# Shaping a minibinder for a Pleosporales AA1-like protein

The target was an AA1-like domain-containing protein from Pleosporales, possibly just one domain of it.

Target sequence: MPTPKLLLATLTSLATLATTTALPQPHHLTTRDTSLTLSDITYTSSEVYSTPAHLATYGGYISFNLSNPSISYITPCSARGVHLQDFFYGEITYTCDKPADTTAGVDAAATFTFSRPDNTFTVNQTWDSDGAIEAARGSGKVDLNCETTVWQNPNWTMGQLYSTTDVTCDTATLVIDASSD

Starting binder: DPFDKDNAEEDDGNPLADVFYLNLGDGGEVYYVVVQKQDDYNPDSDLIIYSVQVARQDEDGDFDIVDKFELALGDVTKEELMDKVLDYLKSQ

Modelled complex:
Amino acid sequence: MPTPKLLLATLTSLATLATTTALPQPHHLTTRDTSLTLSDITYTSSEVYSTPAHLATYGGYISFNLSNPSISYITPCSARGVHLQDFFYGEITYTCDKPADTTAGVDAAATFTFSRPDNTFTVNQTWDSDGAIEAARGSGKVDLNCETTVWQNPNWTMGQLYSTTDVTCDTATLVIDASSD
Amino acid sequence: DPFDKDNAEEDDGNPLADVFYLNLGDGGEVYYVVVQKQDDYNPDSDLIIYSVQVARQDEDGDFDIVDKFELALGDVTKEELMDKVLDYLKSQ
Repeated sequence: MPTPKLLLATLTSLATLATTTALPQPHHLTTRDTSLTLSDITYTSSEVYSTPAHLATYGGYISFNLSNPSISYITPCSARGVHLQDFFYGEITYTCDKPADTTAGVDAAATFTFSRPDNTFTVNQTWDSDGAIEAARGSGKVDLNCETTVWQNPNWTMGQLYSTTDVTCDTATLVIDASSD
Repeated sequence: DPFDKDNAEEDDGNPLADVFYLNLGDGGEVYYVVVQKQDDYNPDSDLIIYSVQVARQDEDGDFDIVDKFELALGDVTKEELMDKVLDYLKSQ
């Protein structure tokens, strides 16, 4: 006899236990699935030759604003990559700026990585929610639309730039599905 | 004097680097030194990494890279950076 009831009454008992579990757990919440939005993603890079030698100075710049529906402030994030051989390969973790909003708690923090070869961000953010520290982590690939401009000095002499290659991309927006795991 | 500070260069307008141009030969050889402050940083250290590339004009008038190295220094002025780079090059 399927007595859904058993239900059932015991389920009623569990409901009363649920009342006891109404105790807040402010010190620990499982992070929920959420969306992190990277807005105004701006990427530029330059390859600059000071001489005809086959080595250049490299520079890349990436920036965006990070928003999280669980918090009211925007977190500015940026990094400059100037490594001799490579920059933005996803191996360096950058720290975002502190939000300008003074209501951000002392535990408000965000970090990111960026891999230019596959245009992938990984973002981690922590924030204070009612006395508990919450966190979210996610990864996503941005669709960058970029142009490359090349200039070479036709009458180069020592003390002048020899050539430049500049990459400039349209601003972009990326929404990352994020979780605590 | 192959690493004469008095031949240290004018800025060539490279926005990515502190650029030192050195005429290090006895009038027949030209060395070019490019220094770039790195953004990689160790949060447990006050040191700043500077990358250095040295190019030399070869017998055909072309430039080849002849040395690449890094220096870890505190926060230094441009003049102090130049002195440290030259000291390193002289010590080889």

Every structure here, and every gain, loss or tie in binding, was computed rather than measured.

## The loop around Asn14 and the nearby strands

The first candidate changed the binder's Glu9 to His, and Asp12, Tyr21 and Gln53 to Leu. Asp12 had hydrogen-bonded to target Ser50, while Tyr21 and Gln53 lay against target Met158 and Leu55. According to the prediction, the swaps made the binder far worse at holding the target. No reliable pose emerged to show which was responsible.

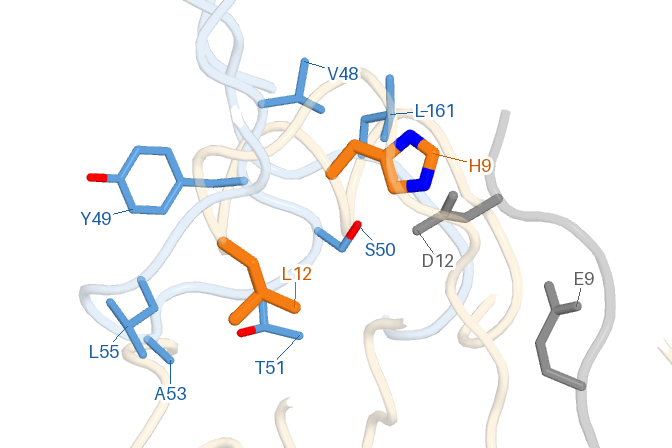
Asp12 to Leu and Glu9 to His, overlaid on the earlier pose near target Ser50 and Leu161, with old side chains gray, new ones orange and target residues blue. Throughout, dashed lines are the polar contacts of just the one model drawn; a bond that most other predictions lack is treated as absent in the text.

Next came Asn14 to Glu, Gln36 to Leu, Phe63 to Met and Lys68 to Asn. Asn14 had hydrogen-bonded to target Ser50 and Thr57, Gln36 had bonded to the target's Tyr58 backbone, and Phe63 had covered the patch around target Pro52. This set seemed to hurt predicted binding badly, perhaps by disrupting those bonds.

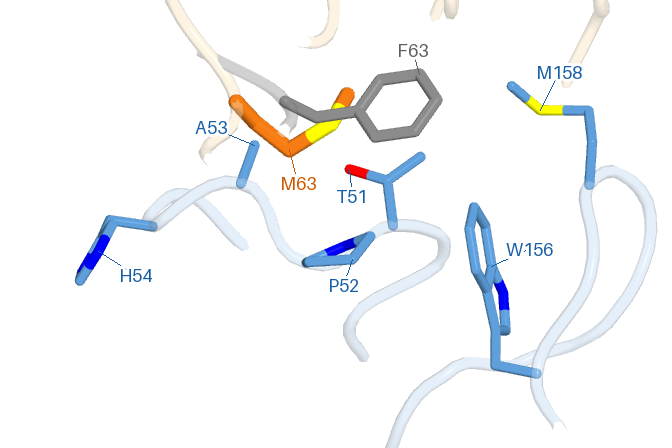
Phe63 to Met, overlaid on the earlier pose near target Pro52 and Trp156.

Val30 to Ile, Tyr32 to Leu and Ser51 to Ala altered the binder's strands, where Val30 and Tyr32 had touched target Met158. Predicted binding went down. Leucine may have been too short to span target Thr51 and Met158 as tyrosine had.

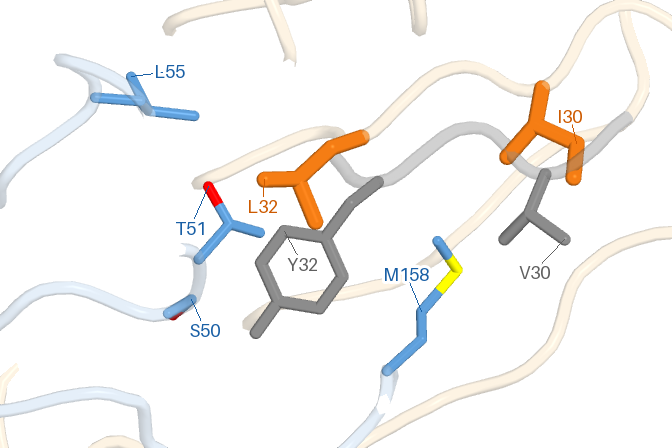
Tyr32 to Leu and Val30 to Ile, near target Thr51 and Met158.

Another candidate paired Glu9 to Pro, at a position without a lasting contact, with Gln36 to Leu. Bearing these swaps, the binder was predicted to bind less strongly. Leucine's side chain could not replace glutamine's hydrogen bond to target Tyr58, a plausible cause, although proline might also have bent the loop.

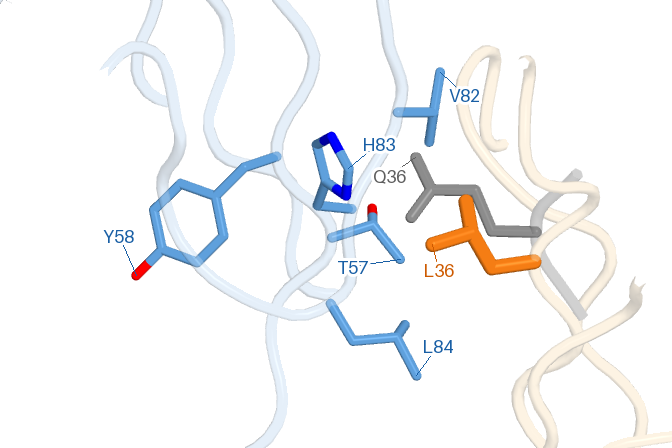
Gln36 to Leu, near target Tyr58 and Val82.

Asp12 to Leu returned alongside Leu16 to Asp. Leu16 had rested on the target's strands, across Ser46, Val48 and Thr57 through Gly59. The prediction made this binder far worse at holding on. Burying a charge there may have been costly, as may losing Asp12's hydrogen bond.

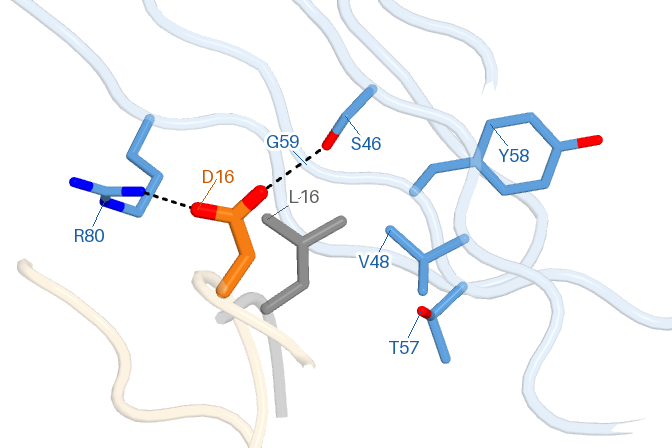
Leu16 to Asp, near target Ser46, Val48 and Thr57.

## The Pro52 patch and its surroundings

Ala17 to Pro and Ser51 to Ala were combined with Phe63 to Thr and Ile65 to Thr. Ala17 had touched target Thr57, Phe63 the Pro52 patch, and Ile65 target Leu55. The combination appeared to weaken computed binding. Without a dependable pose, reduced packing could not be told apart from a distorted loop.

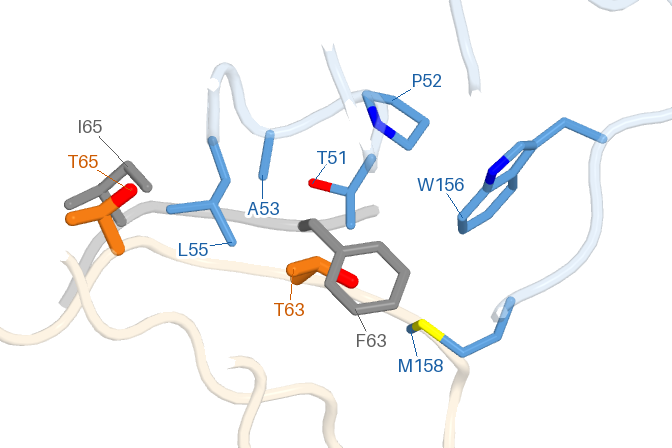
Phe63 to Thr and Ile65 to Thr, near target Pro52 and Leu55.

Asp12 to Asn, Tyr32 to Gln, Phe63 to Ser and Ile65 to Leu revisited the contacts with target Ser50, Met158, Pro52 and Leu55, respectively. Modelled binding fell. As with leucine at binder position 32, losing the tyrosine ring was one possible reason.

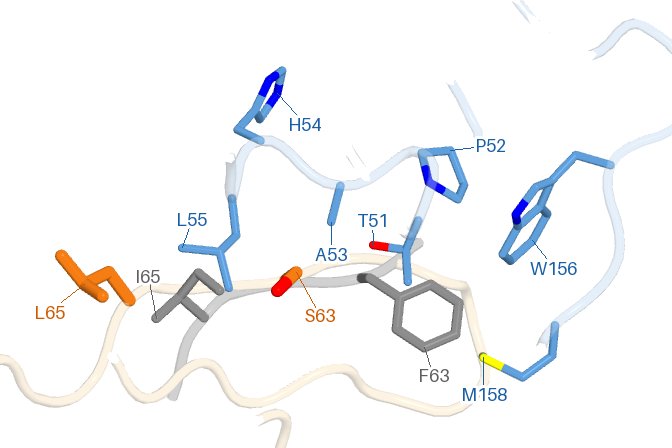
Phe63 to Ser and Ile65 to Leu, near target Pro52, Leu55 and Trp156.

The next candidate carried Asn14 to Gln, Tyr21 to Leu, Asp39 to Tyr and Phe63 to Ile. All were contact positions, with Asp39 forming a salt bridge to target Arg80. So altered, the binder was expected to bind far less strongly. Removing that charge or lengthening Asn14 could have broken polar contacts.

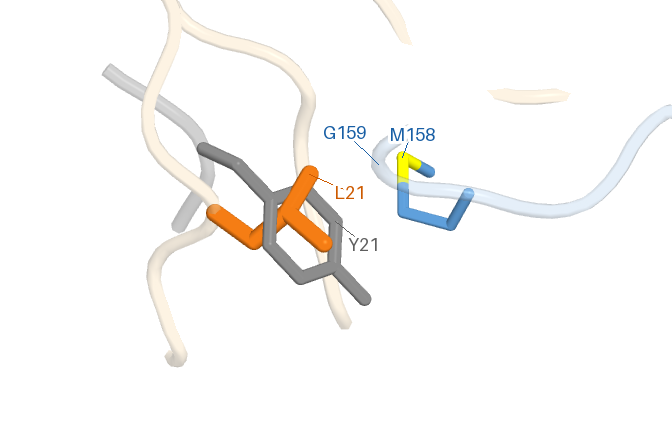
Tyr21 to Leu, overlaid on the earlier pose near target Met158 and Gly159.

Asn14, Val19 and Lys68 then each went to Tyr, with Gln36 to Met. This replaced the hydrogen-bonding amides at 14 and 36, whereas Val19 had only grazed target Ser50. By the prediction, the grip became far worse. A bulky ring probably fitted poorly where Asn14 had sat.

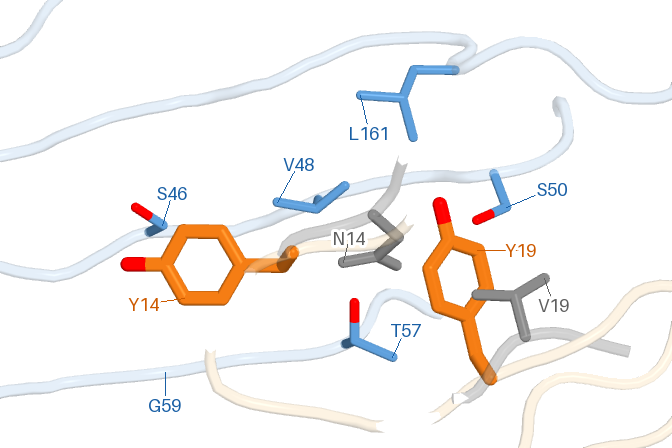
Asn14 to Tyr and Val19 to Tyr, overlaid on the earlier pose near target Val48, Ser50 and Thr57.

Phe63 to Tyr, on the target's Pro52 patch, came with Lys68 to Phe, which had no regular partner. The pair seemed roughly neutral for predicted binding. Tyr63 kept the old contacts, as a similar ring might, and Phe68 stayed unengaged. The starting binder remained the best design so far.

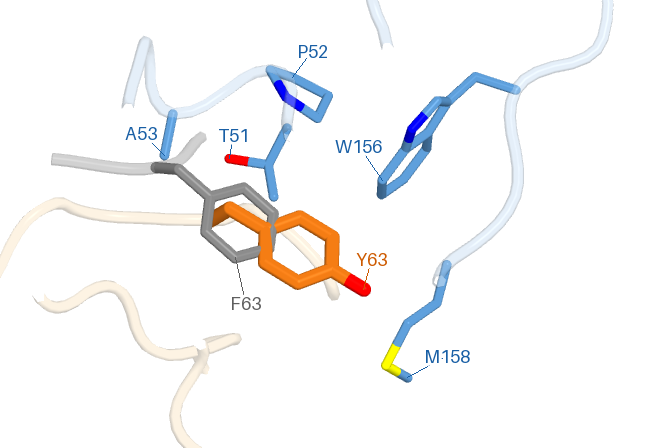
Phe63 to Tyr, near target Thr51, Pro52, Ala53 and Trp156.

## Along the target's strands

Gly13 to Val was tried with Leu16 to Asn. Gly13 had scarcely reached target Leu161, and Leu16 had offered the target's strands only nonpolar contact. Predicted binding went up, making this the best design so far. Val13 now leaned on Leu161, while Asn16 hydrogen-bonded to the target's Ser46 and Thr57 backbone. Either the added packing or a neutral amide meeting polar groups could explain the gain.

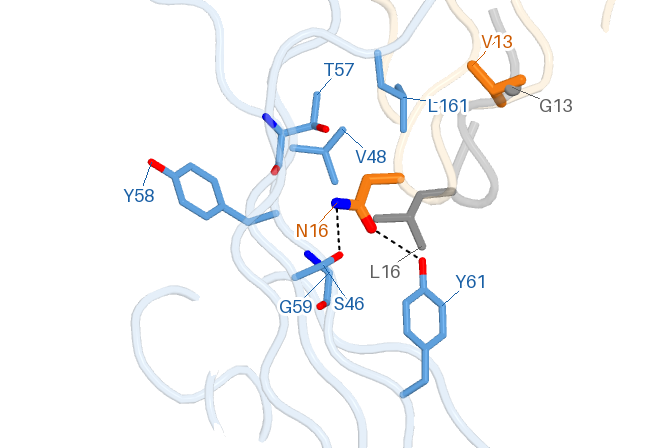
Leu16 to Asn and Gly13 to Val, near target Ser46, Thr57 and Leu161.

Onto that design went Asp11 to Tyr, Val13 to Asp, Asn16 to Gly and Tyr21 to Leu. The old residues had met target Gly159, Leu161, Thr57 and Met158, respectively. With these swaps, the binder bound far less strongly in the model and had no trustworthy pose. A charge beside Leu161 and the missing amide at 16 were likely liabilities.

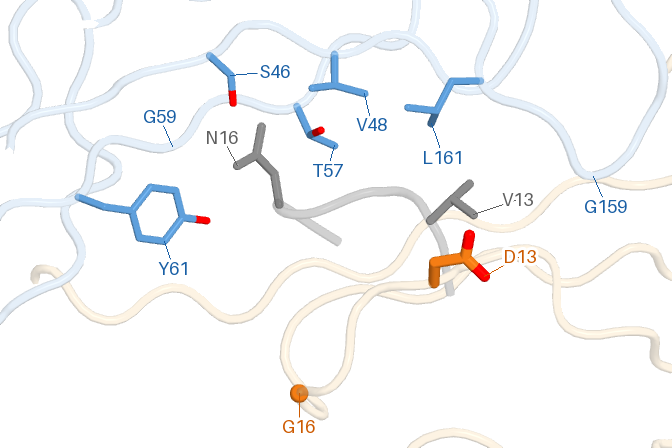
Asn16 to Gly and Val13 to Asp, overlaid on the earlier pose near target Thr57 and Leu161.

Val19 to Leu, Phe20 to Glu and Leu24 to Lys changed the binder's first strand. Of these, only Val19 had even brushed the target. According to the prediction, the binder became better at holding on, and the swaps were kept. None of the new residues made a lasting contact, so the benefit may have been indirect. Binder Asp18 gained a salt bridge to target Arg80 and Val34 reached target Thr57, while Tyr21 left target Met158.

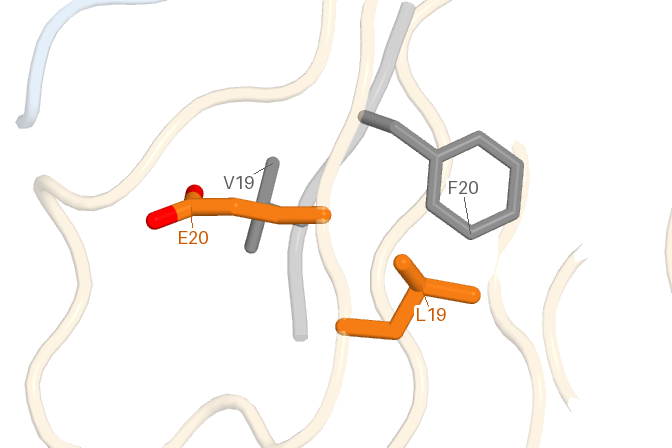
Val19 to Leu and Phe20 to Glu, with the old binder overlaid on the new pose and no target residue close enough to draw.

Asn14 to Val, Gln38 to Ile and Ala55 to Ile followed. Asn14 had sat against target Val48 and Leu161 while bonding to Thr57, and the others had made only glancing contact. The set seemed to hurt predicted binding severely. Like the other replacements at 14, valine may have lacked the right combination of size and polarity.

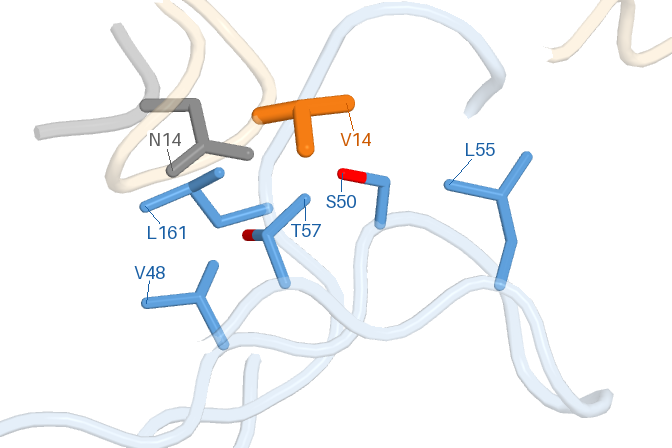
Asn14 to Val, overlaid on the earlier pose near target Val48, Ser50 and Thr57.

## Around the target's Met158 loop and Tyr61

Asp11 to Leu was paired with Phe63 to Ser. Asp11 had by now only skimmed target Gly159, while Phe63 covered target Thr51 through Ala53, Trp156 and Met158. Computed binding rose, and both swaps were carried forward. Ser63 hardly reached its patch, but Leu11 settled against Gly159, and binder Asn16 and the Pro15 backbone gained hydrogen bonds to target Tyr61. A better-seated loop may have outweighed the lost ring.

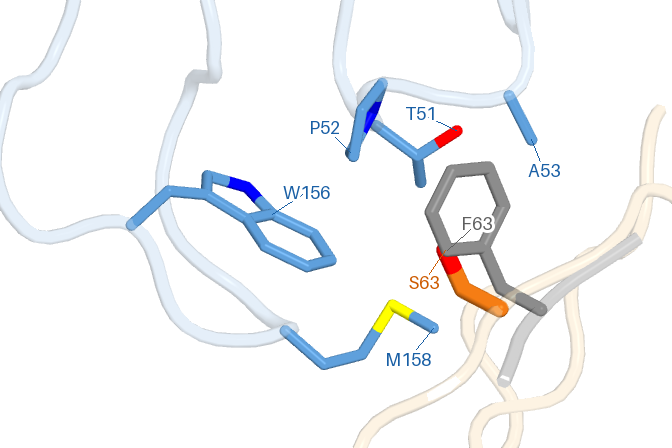
Phe63 to Ser, near target Pro52, Trp156 and Met158.

The following candidate made Asn16 to Phe, Gln36 to Glu, Lys37 to Tyr and Arg56 to Met. Asn16 had bonded to the target's backbone and Tyr61, Gln36 to its Tyr58 backbone, and the others had been marginal. Bearing these swaps, the binder was predicted to bind much less strongly. Phe16 and Glu36 still touched the target, and Tyr37 met target Val82, but those hydrogen bonds vanished, along with Pro15's. Packing apparently could not replace them.

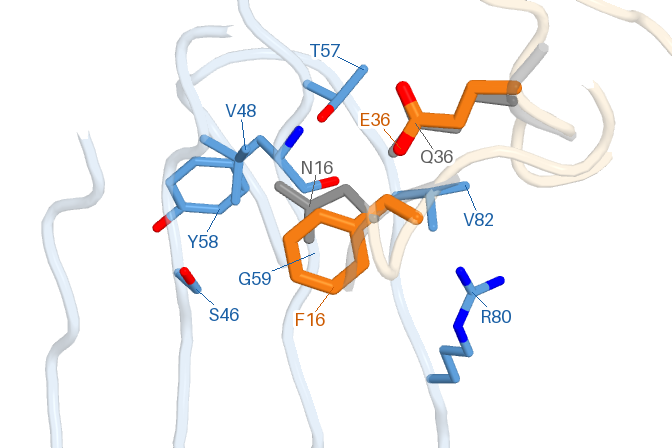
Asn16 to Phe and Gln36 to Glu, near target Thr57, Tyr58 and Val82.

Then came Asp40 to Gln, Ala55 to His, Gln57 to Asn and Ile65 to Val. Asp40 and Ala55 had made faint contacts, Gln57 had touched target Met158, and Ile65 target Leu55. The prediction showed a better hold, and this became the best design so far. Binder His55 hydrogen-bonded to target Thr51 and pressed against Leu55, while binder Asn57 touched both target Trp156 and Met158. Val65 kept its contact and Gln40 had no steady one. Histidine plausibly filled space that alanine had left, though no candidate isolated it.

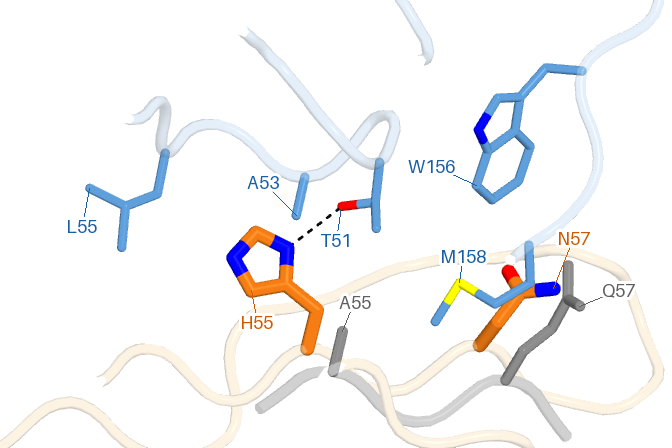
Ala55 to His and Gln57 to Asn, near target Thr51, Leu55, Trp156 and Met158.

Val13 to Ile, Leu22 to His and Arg56 to Ile were tried on that background. Val13 had touched target Leu161, Leu22 had covered target Met158 and Gly159, and Arg56 had grazed Met158. The swaps seemed to hurt modelled binding and were dropped. Ile13 reached more of the target's loop, but His22 made little contact and Leu11 lost Gly159. Those nonpolar losses may have outweighed the gain.

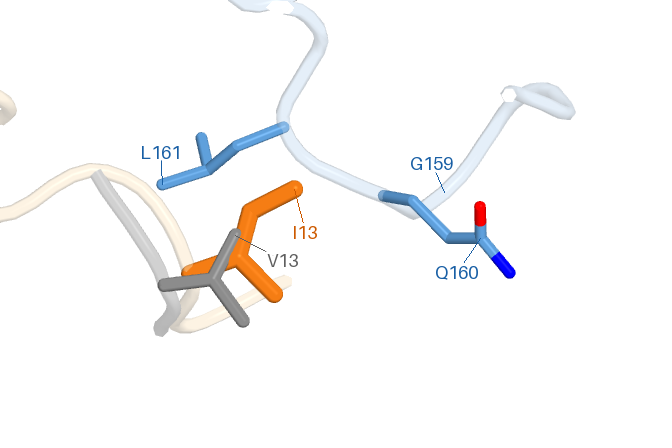
Val13 to Ile, near target Gly159, Gln160 and Leu161.

## The whole interface

The best design overall was the candidate that introduced His55, predicted to bind far better than the start and with a confidently modelled interface. It had accumulated Leu11, Val13, Asn16, Leu19, Glu20, Lys24, Gln40, His55, Asn57, Ser63 and Val65.

Final binder: DPFDKDNAEELDVNPNADLEYLNKGDGGEVYYVVVQKQDQYNPDSDLIIYSVQVHRNDEDGDSDVVDKFELALGDVTKEELMDKVLDYLKSQ

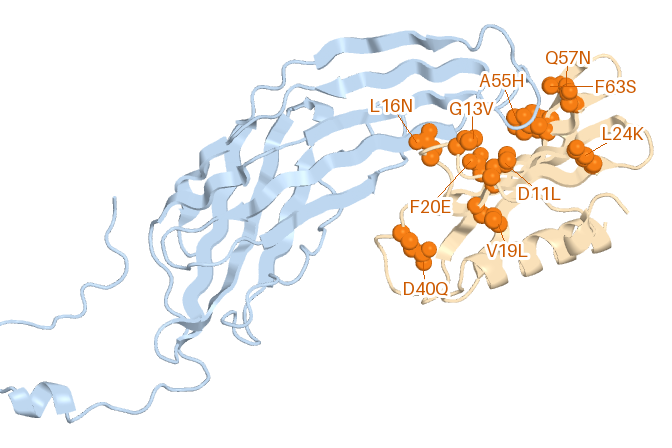
The final complex, with the target pale blue, the binder pale orange and side chains that differ from the start as orange spheres.

Because swaps always came in groups, single-position preferences remained inferences. Against the target's strands, the predictions favored neutral amides: binder Asn14 for target Ser50 and Thr57, Asn16 for the target's backbone and Tyr61, and Gln36 for its Tyr58 backbone. Nearby, binder Asp18 supplied a negative charge for target Arg80.

The target's loop from Met158 to Leu161 appeared to prefer nonpolar or aromatic partners, namely binder Leu11, Val13, Leu22, Val30 and Tyr32. Binder His55 and Asn57 suited the surface around target Thr51 and Trp156, while a ring at binder position 63 was dispensable, at least alongside Leu11.

The predictions argued against replacing the binder's Asp12, Asn14, Tyr21, Tyr32 or Gln36, placing an acid at 13 or 16, or trading Asn16's hydrogen bonds for bulk.